# Side-chain replacements in a minibinder against ribosomal protein eS24

The target is small ribosomal subunit protein eS24 from Thermoprotei.

Target sequence: MGKNVQVGEFAGEVVEEKYNPLIRRREVVLRIGHVGKGTISRGLVRAELARLYNVSVEHVYVKKIETEYGMGVSVVKAHIYDSPDRARYFEPEYIVKRNEEALQKLQQAQGG

Starting binder sequence: SLREIKQIVILLLQYLIRKMDDKEEAEELRRIIRDLRKGSSKSVFKDAARRTRDVMKEVKKRPDHDEEVVETLEDTAHAIKHLKNQ

In silico complex, binder last:
Amino acid sequence: MGKNVQVGEFAGEVVEEKYNPLIRRREVVLRIGHVGKGTISRGLVRAELARLYNVSVEHVYVKKIETEYGMGVSVVKAHIYDSPDRARYFEPEYIVKRNEEALQKLQQAQGG
Amino acid sequence: SLREIKQIVILLLQYLIRKMDDKEEAEELRRIIRDLRKGSSKSVFKDAARRTRDVMKEVKKRPDHDEEVVETLEDTAHAIKHLKNQ
């Protein structure tokens, strides 16, 4: 249940995970502690979830990141597909674009 | 494949019919299945996607709606929209 993940400097934990067998995707909820440390990078979350589940980033789509003010905790909902082809059919295009843009921003920051 | 995704969509609609409390909404989903089985034109898919999303919106209006049903309706509508674009 509590798979650990490191998102940059922040420790996180997968607190919910279920499998949708018709769509063939994992639906996960991640909690990340980041007291006083700024915003969580969507691109970094995407990359670290791909690493945690041993898939390429094309399988992983971060749906939302919600910060619990005063707690220093962010809650992340994400989908992890068995196949990128399945994601193409079921994941809304605005989510796909948002995840692609977030990865590009990460790559630009690392390359710059 | 396109045929495989269309079959998954039909299975999702059948699952939704079993979860629906509203008889008219369940019957609308049955009509959508019949239309999808009869044709594969862009207009059939466009209409089916819109009707599925309309059902999702009606379910979402009700207090105590099942979030899984709403999400499944939304997922299904998006998949049908992708079939239109093929």

Every structure and binding effect described here is computed, and none has been measured.

1. With D75W in the binder's fourth helix, is binding tightened or loosened? Loosened, according to the prediction. The aspartate rests against target I23 and forms a salt bridge with target R25, whereas the tryptophan variant cannot be placed reliably on the target. Trading a negative charge for a bulky ring probably suits this spot poorly. The starting design remains the running best.

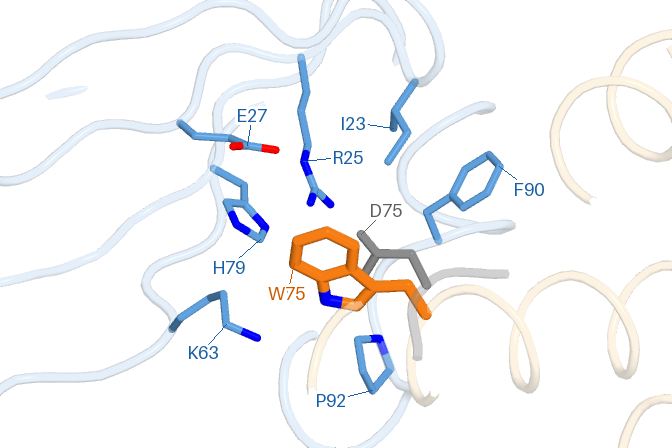
D75W beside target I23 and R25, with the old side chain in gray, the new one in orange and target residues in blue. Only one of the repeated predictions is pictured each time, with dashes for its possible hydrogen bonds; the description keeps to bonds found in a majority of the models.

2. Suppose we introduce H82Y, further along that helix: what happens to binding? Predicted binding increases. Either ring lies against target Y89, but with tyrosine present, binder H78 gains contact with target F90 and E91, including a hydrogen bond to the E91 backbone. The benefit may therefore come from how the neighbouring turn of helix settles. H82Y is carried forward.

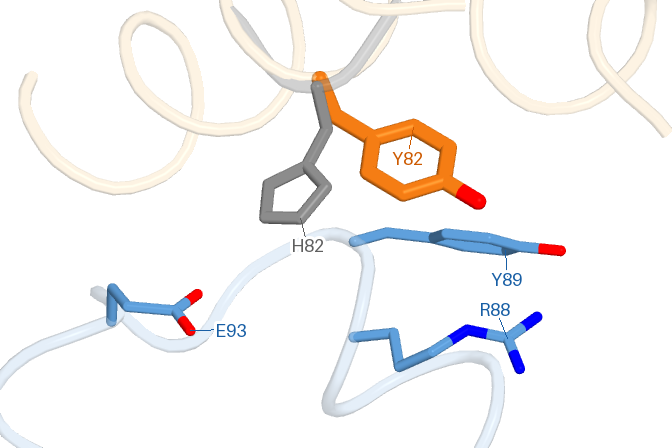
H82Y with target R88, Y89 and E93.

3. What does Y82Q do to affinity for the target? It leaves the computed affinity about where it was. Glutamine still leans on target Y89, which suggests that an aromatic ring is not essential here. Binder E71 also loses a close approach to the like-charged target E27, without evident profit. The running best keeps Y82.

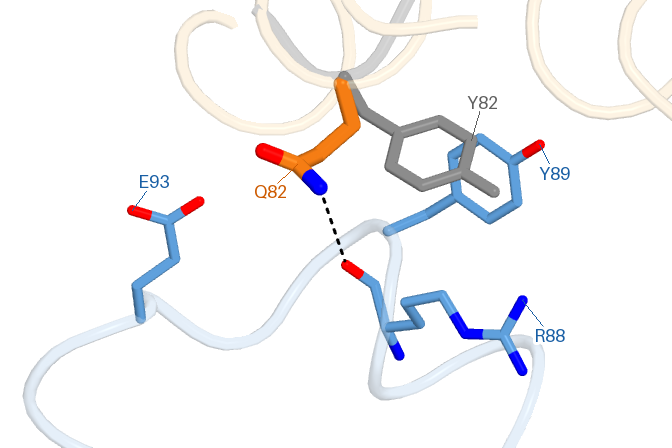
Y82Q near target R88, Y89 and E93.

4. Would you call L12I, in the first helix, a favourable replacement? No, it is predicted to be unfavourable. Both isomers meet the hydrophobic target residues L22, I23 and F90. In the fourth helix, however, binder E71 loses its salt bridge to target R25 and binder D75 comes away from target I23, although binder E74 reaches target P92. Isoleucine branches closer to the backbone and may shift how the binder sits. L12 stays.

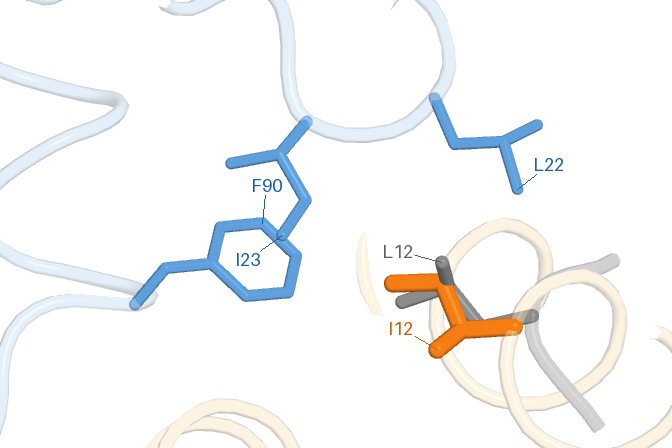
L12I among target L22, I23 and F90.

5. Briefly, what about A79T and binding? It greatly impairs predicted binding. The alanine, in the fourth helix, sits against target F90, and with threonine no dependable bound arrangement emerges. A likely reading is that the helix comes too close to the target here to admit a larger, branched side chain. A79 is retained.

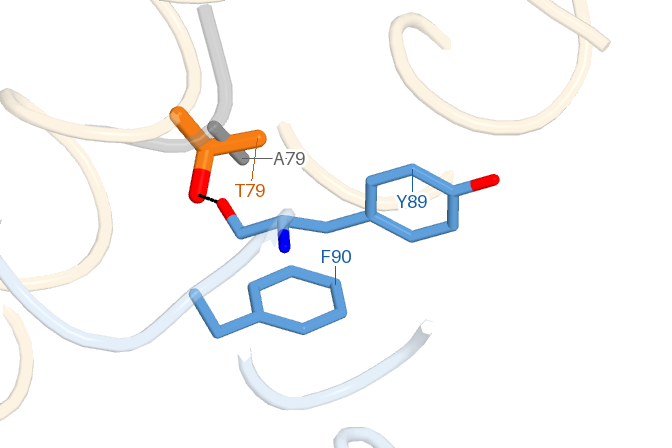
A79T next to target Y89 and F90.

6. With I5L, L12M and Y82I together, is binding tightened or loosened? Seemingly neither, in the model. In the first helix, L5 adds target F90 to the existing contact with Y89, and M12 keeps target L22, I23 and F90. Binder I82 still touches target Y89. These replacements could each be neutral or could offset one another, and the set is not adopted.

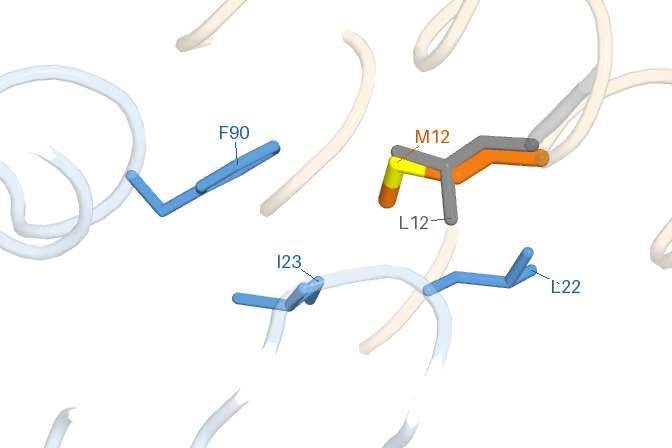
L12M with target L22, I23 and F90.

7. Suppose we make I5L by itself: what happens to binding? It is predicted to increase. Isoleucine touches target Y89, while leucine, branching further from the backbone, spans both Y89 and F90. Fuller coverage of these rings plausibly explains the gain, and it appears that L12M, Y82I or both cancelled it in the previous step. I5L joins H82Y in the running best.

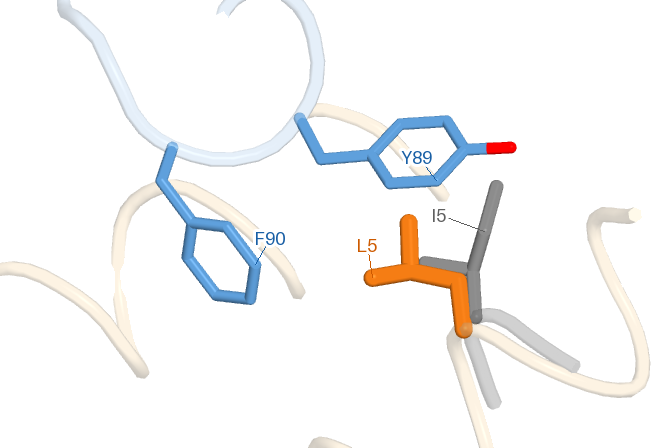
I5L beside target Y89 and F90.

8. What does S1I, at the binder's amino terminus, do to affinity? It reduces the modelled affinity. Serine only grazes target Y89, and isoleucine settles against it, but binder L5 loses its contact with target F90. The new contact seems to come at the price of a more useful one, so S1 remains.

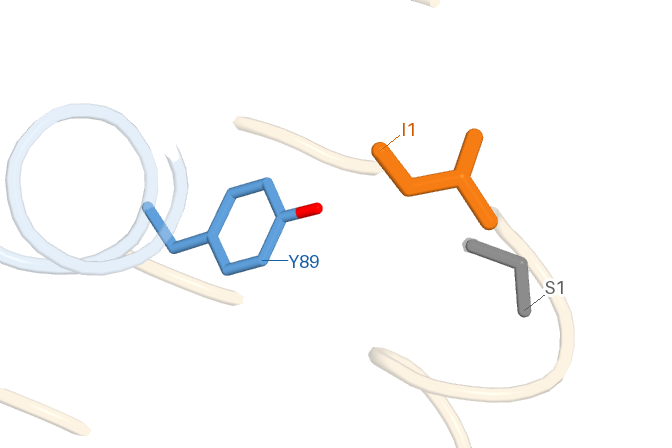
S1I next to target Y89.

9. Is I8V, in the first helix, a favourable change for binding? It is neutral in the prediction, neither favourable nor harmful. In the running best, I8 merely brushes target L22, R86 and F90, and valine does the same. Shortening so lightly engaged a side chain apparently costs little. The running best is unchanged.

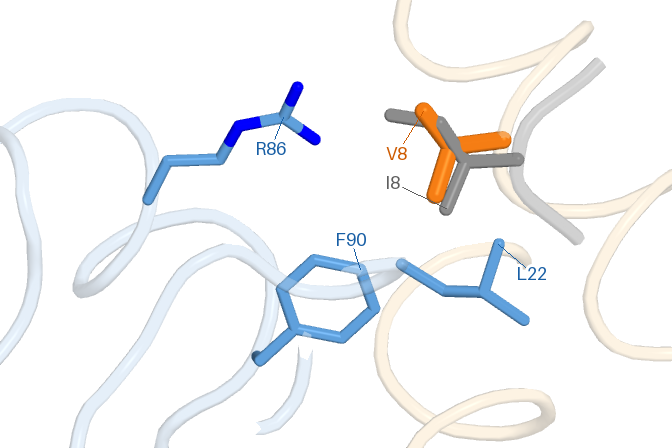
I8V with target L22, R86 and F90.

10. And E4D, in the same helix: any effect on binding? Hardly any is predicted. Glutamate forms a salt bridge with target R86, while the shorter aspartate makes no lasting contact with the target. That bridge seems dispensable, perhaps because water competes well for both charges. E4D is not taken up.

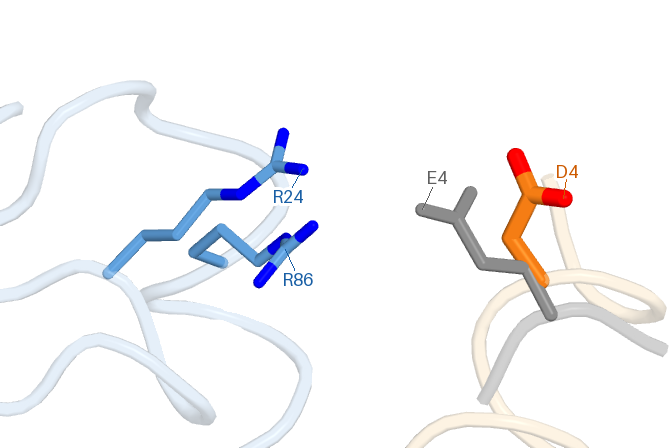
E4D near target R24 and R86.

11. With L11A, is binding tightened or loosened? Neither, by the look of the prediction. This first-helix leucine lies against target L22, which alanine scarcely reaches. The contact evidently adds little on its own, though the running best keeps L11.

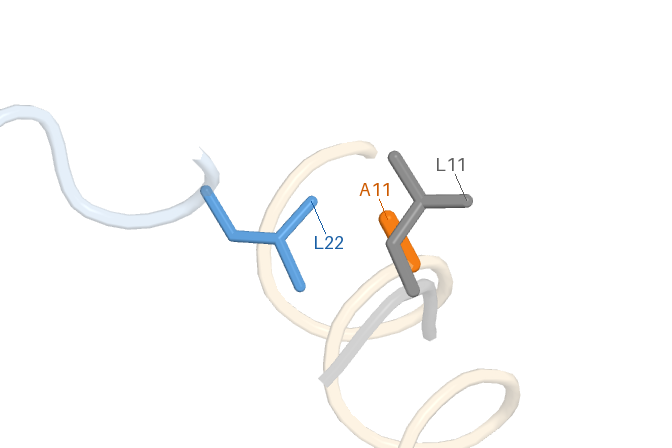
L11A beside target L22.

12. Suppose we combine I8T, E71D and H78N: what happens to binding? Computed binding increases. T8 skims the same target residues as I8. In the fourth helix, D71 gives up the glutamate's salt bridges to target R25 and K77 and its hydrogen bond to target H79, but also escapes the nearby negative charge of target E27. Where binder H78 lay against target F90, E91 and P92, N78 touches F90 and hydrogen bonds to its backbone. An amide suits that role, but no replacement is isolated here, so none can claim the credit. All three are carried forward.

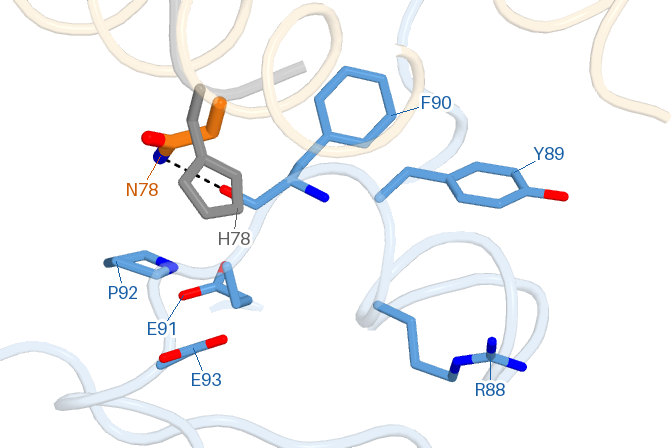
H78N along the target stretch from R88 to E93, including F90.

13. What do L11Y, D75M and A79Y together do to affinity? They reduce it sharply in the prediction. Beforehand, binder L11 meets target L22, binder D75 engages target I23 and R25, and binder A79 touches target F90 while making a backbone-to-backbone hydrogen bond with target Y89. Afterwards, the complex is too uncertain for contacts to be read. Steps 1 and 5 cast suspicion on the lost charge at 75 and the added bulk at 79, although the blame cannot be apportioned. The running best stands.

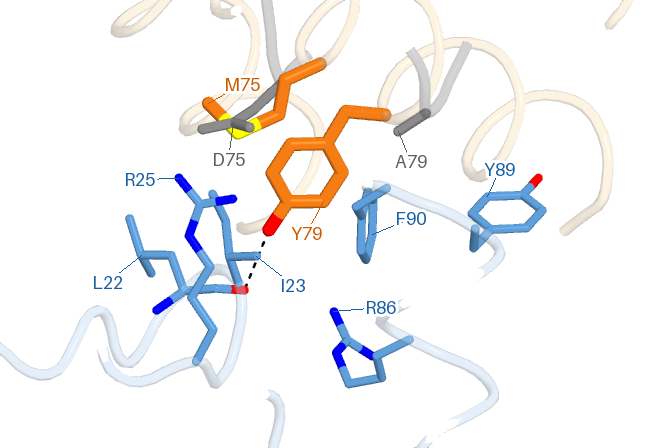
D75M and A79Y with target I23, R25, Y89 and F90.

14. Would you expect T8I, N78W and Y82V to be favourable as a group? They are modelled as unfavourable. Binder I8 now rests on target F90, and binder E4 bridges to target R86. Binder W78 spreads over target F90, E91 and P92, with its hydrogen bond going to the backbone of E91 instead of F90. Binder V82 keeps target Y89 but loses the tyrosine's contact with R88. That loss or the shifted hydrogen bond may outweigh the gains, but the contacts do not settle it. None of these replacements is kept.

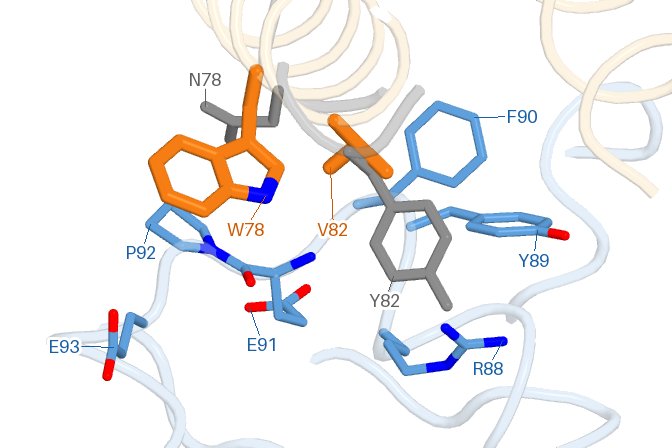
N78W and Y82V beside target R88, Y89, F90, E91 and P92.

15. In short, how does L5K affect binding? It severely impairs predicted binding. Lysine still touches target Y89 and makes a backbone hydrogen bond with it, but drops the leucine's contact with target F90. Binder L11 also leaves target L22, and binder N78 no longer nestles against target F90. A charged group probably fits badly on this aromatic surface and unsettles both helices. L5 stays.

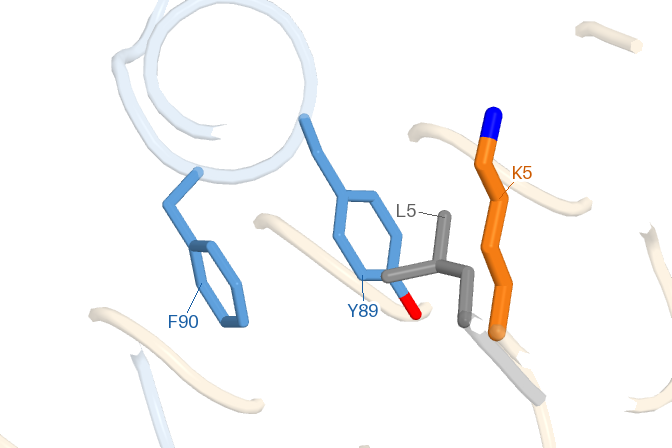
L5K next to target Y89 and F90.

16. With K23E, K42R and D64G, is binding tightened or loosened? Seemingly neither, as computed. These positions lie in the binder's second helix, third helix and a loop, respectively, and none holds a contact with the target before or after. Binder D71 gains a salt bridge to target K77 without apparent benefit. The running best does not change.

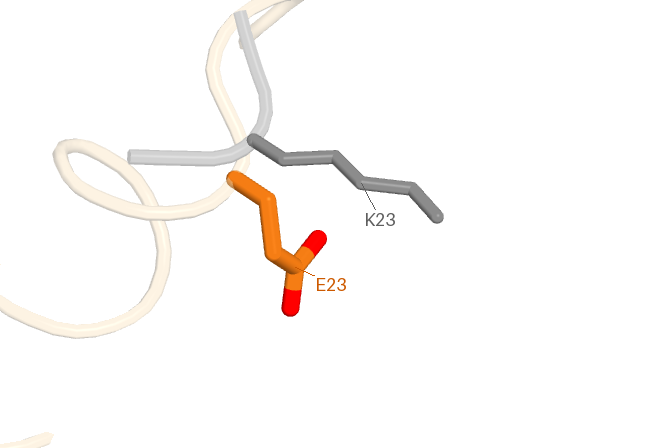
K23E, with no target residue close enough to be drawn.

The best design overall comes from step 12. It carries I5L, I8T, E71D, H78N and H82Y, has a confidently modelled interface, and is predicted to bind far better than the start.

Final binder sequence: SLRELKQTVILLLQYLIRKMDDKEEAEELRRIIRDLRKGSSKSVFKDAARRTRDVMKEVKKRPDHDEEVVDTLEDTANAIKYLKNQ

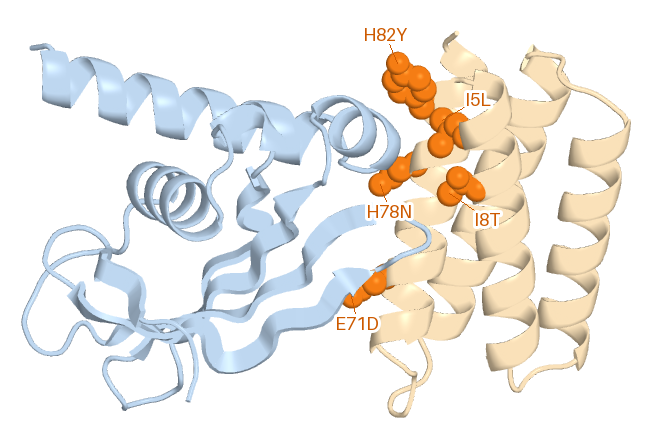
The final complex, with the target in pale blue, the binder in pale orange and the side chains that differ from the start as orange spheres.

So what does this target want from a binder? The predictions favour covering target L22, I23, Y89 and F90 with the first and fourth helices. On the first helix, they favour leucine at binder position 5, spanning target Y89 and F90, and leucine at 12, against target L22, I23 and F90. Binder L11 and Y15 also meet target L22, though L11 can shrink at little cost.

On the fourth helix, they favour aspartate at 75 to pair with target R25, and a small alanine at 79, where the backbones meet. Asparagine at 78, hydrogen bonded to the backbone of target F90, is favoured in the company of binder T8 and D71. At 82, against target R88 and Y89, tyrosine is preferred to histidine, and glutamine does about as well.

The predictions argue most strongly against lysine at 5 and a larger side chain at 79. They also discourage trading the aspartate at 75 for a hydrophobic residue, or placing isoleucine at 1 or 12. Salt bridges from binder positions 4 and 71 appear optional.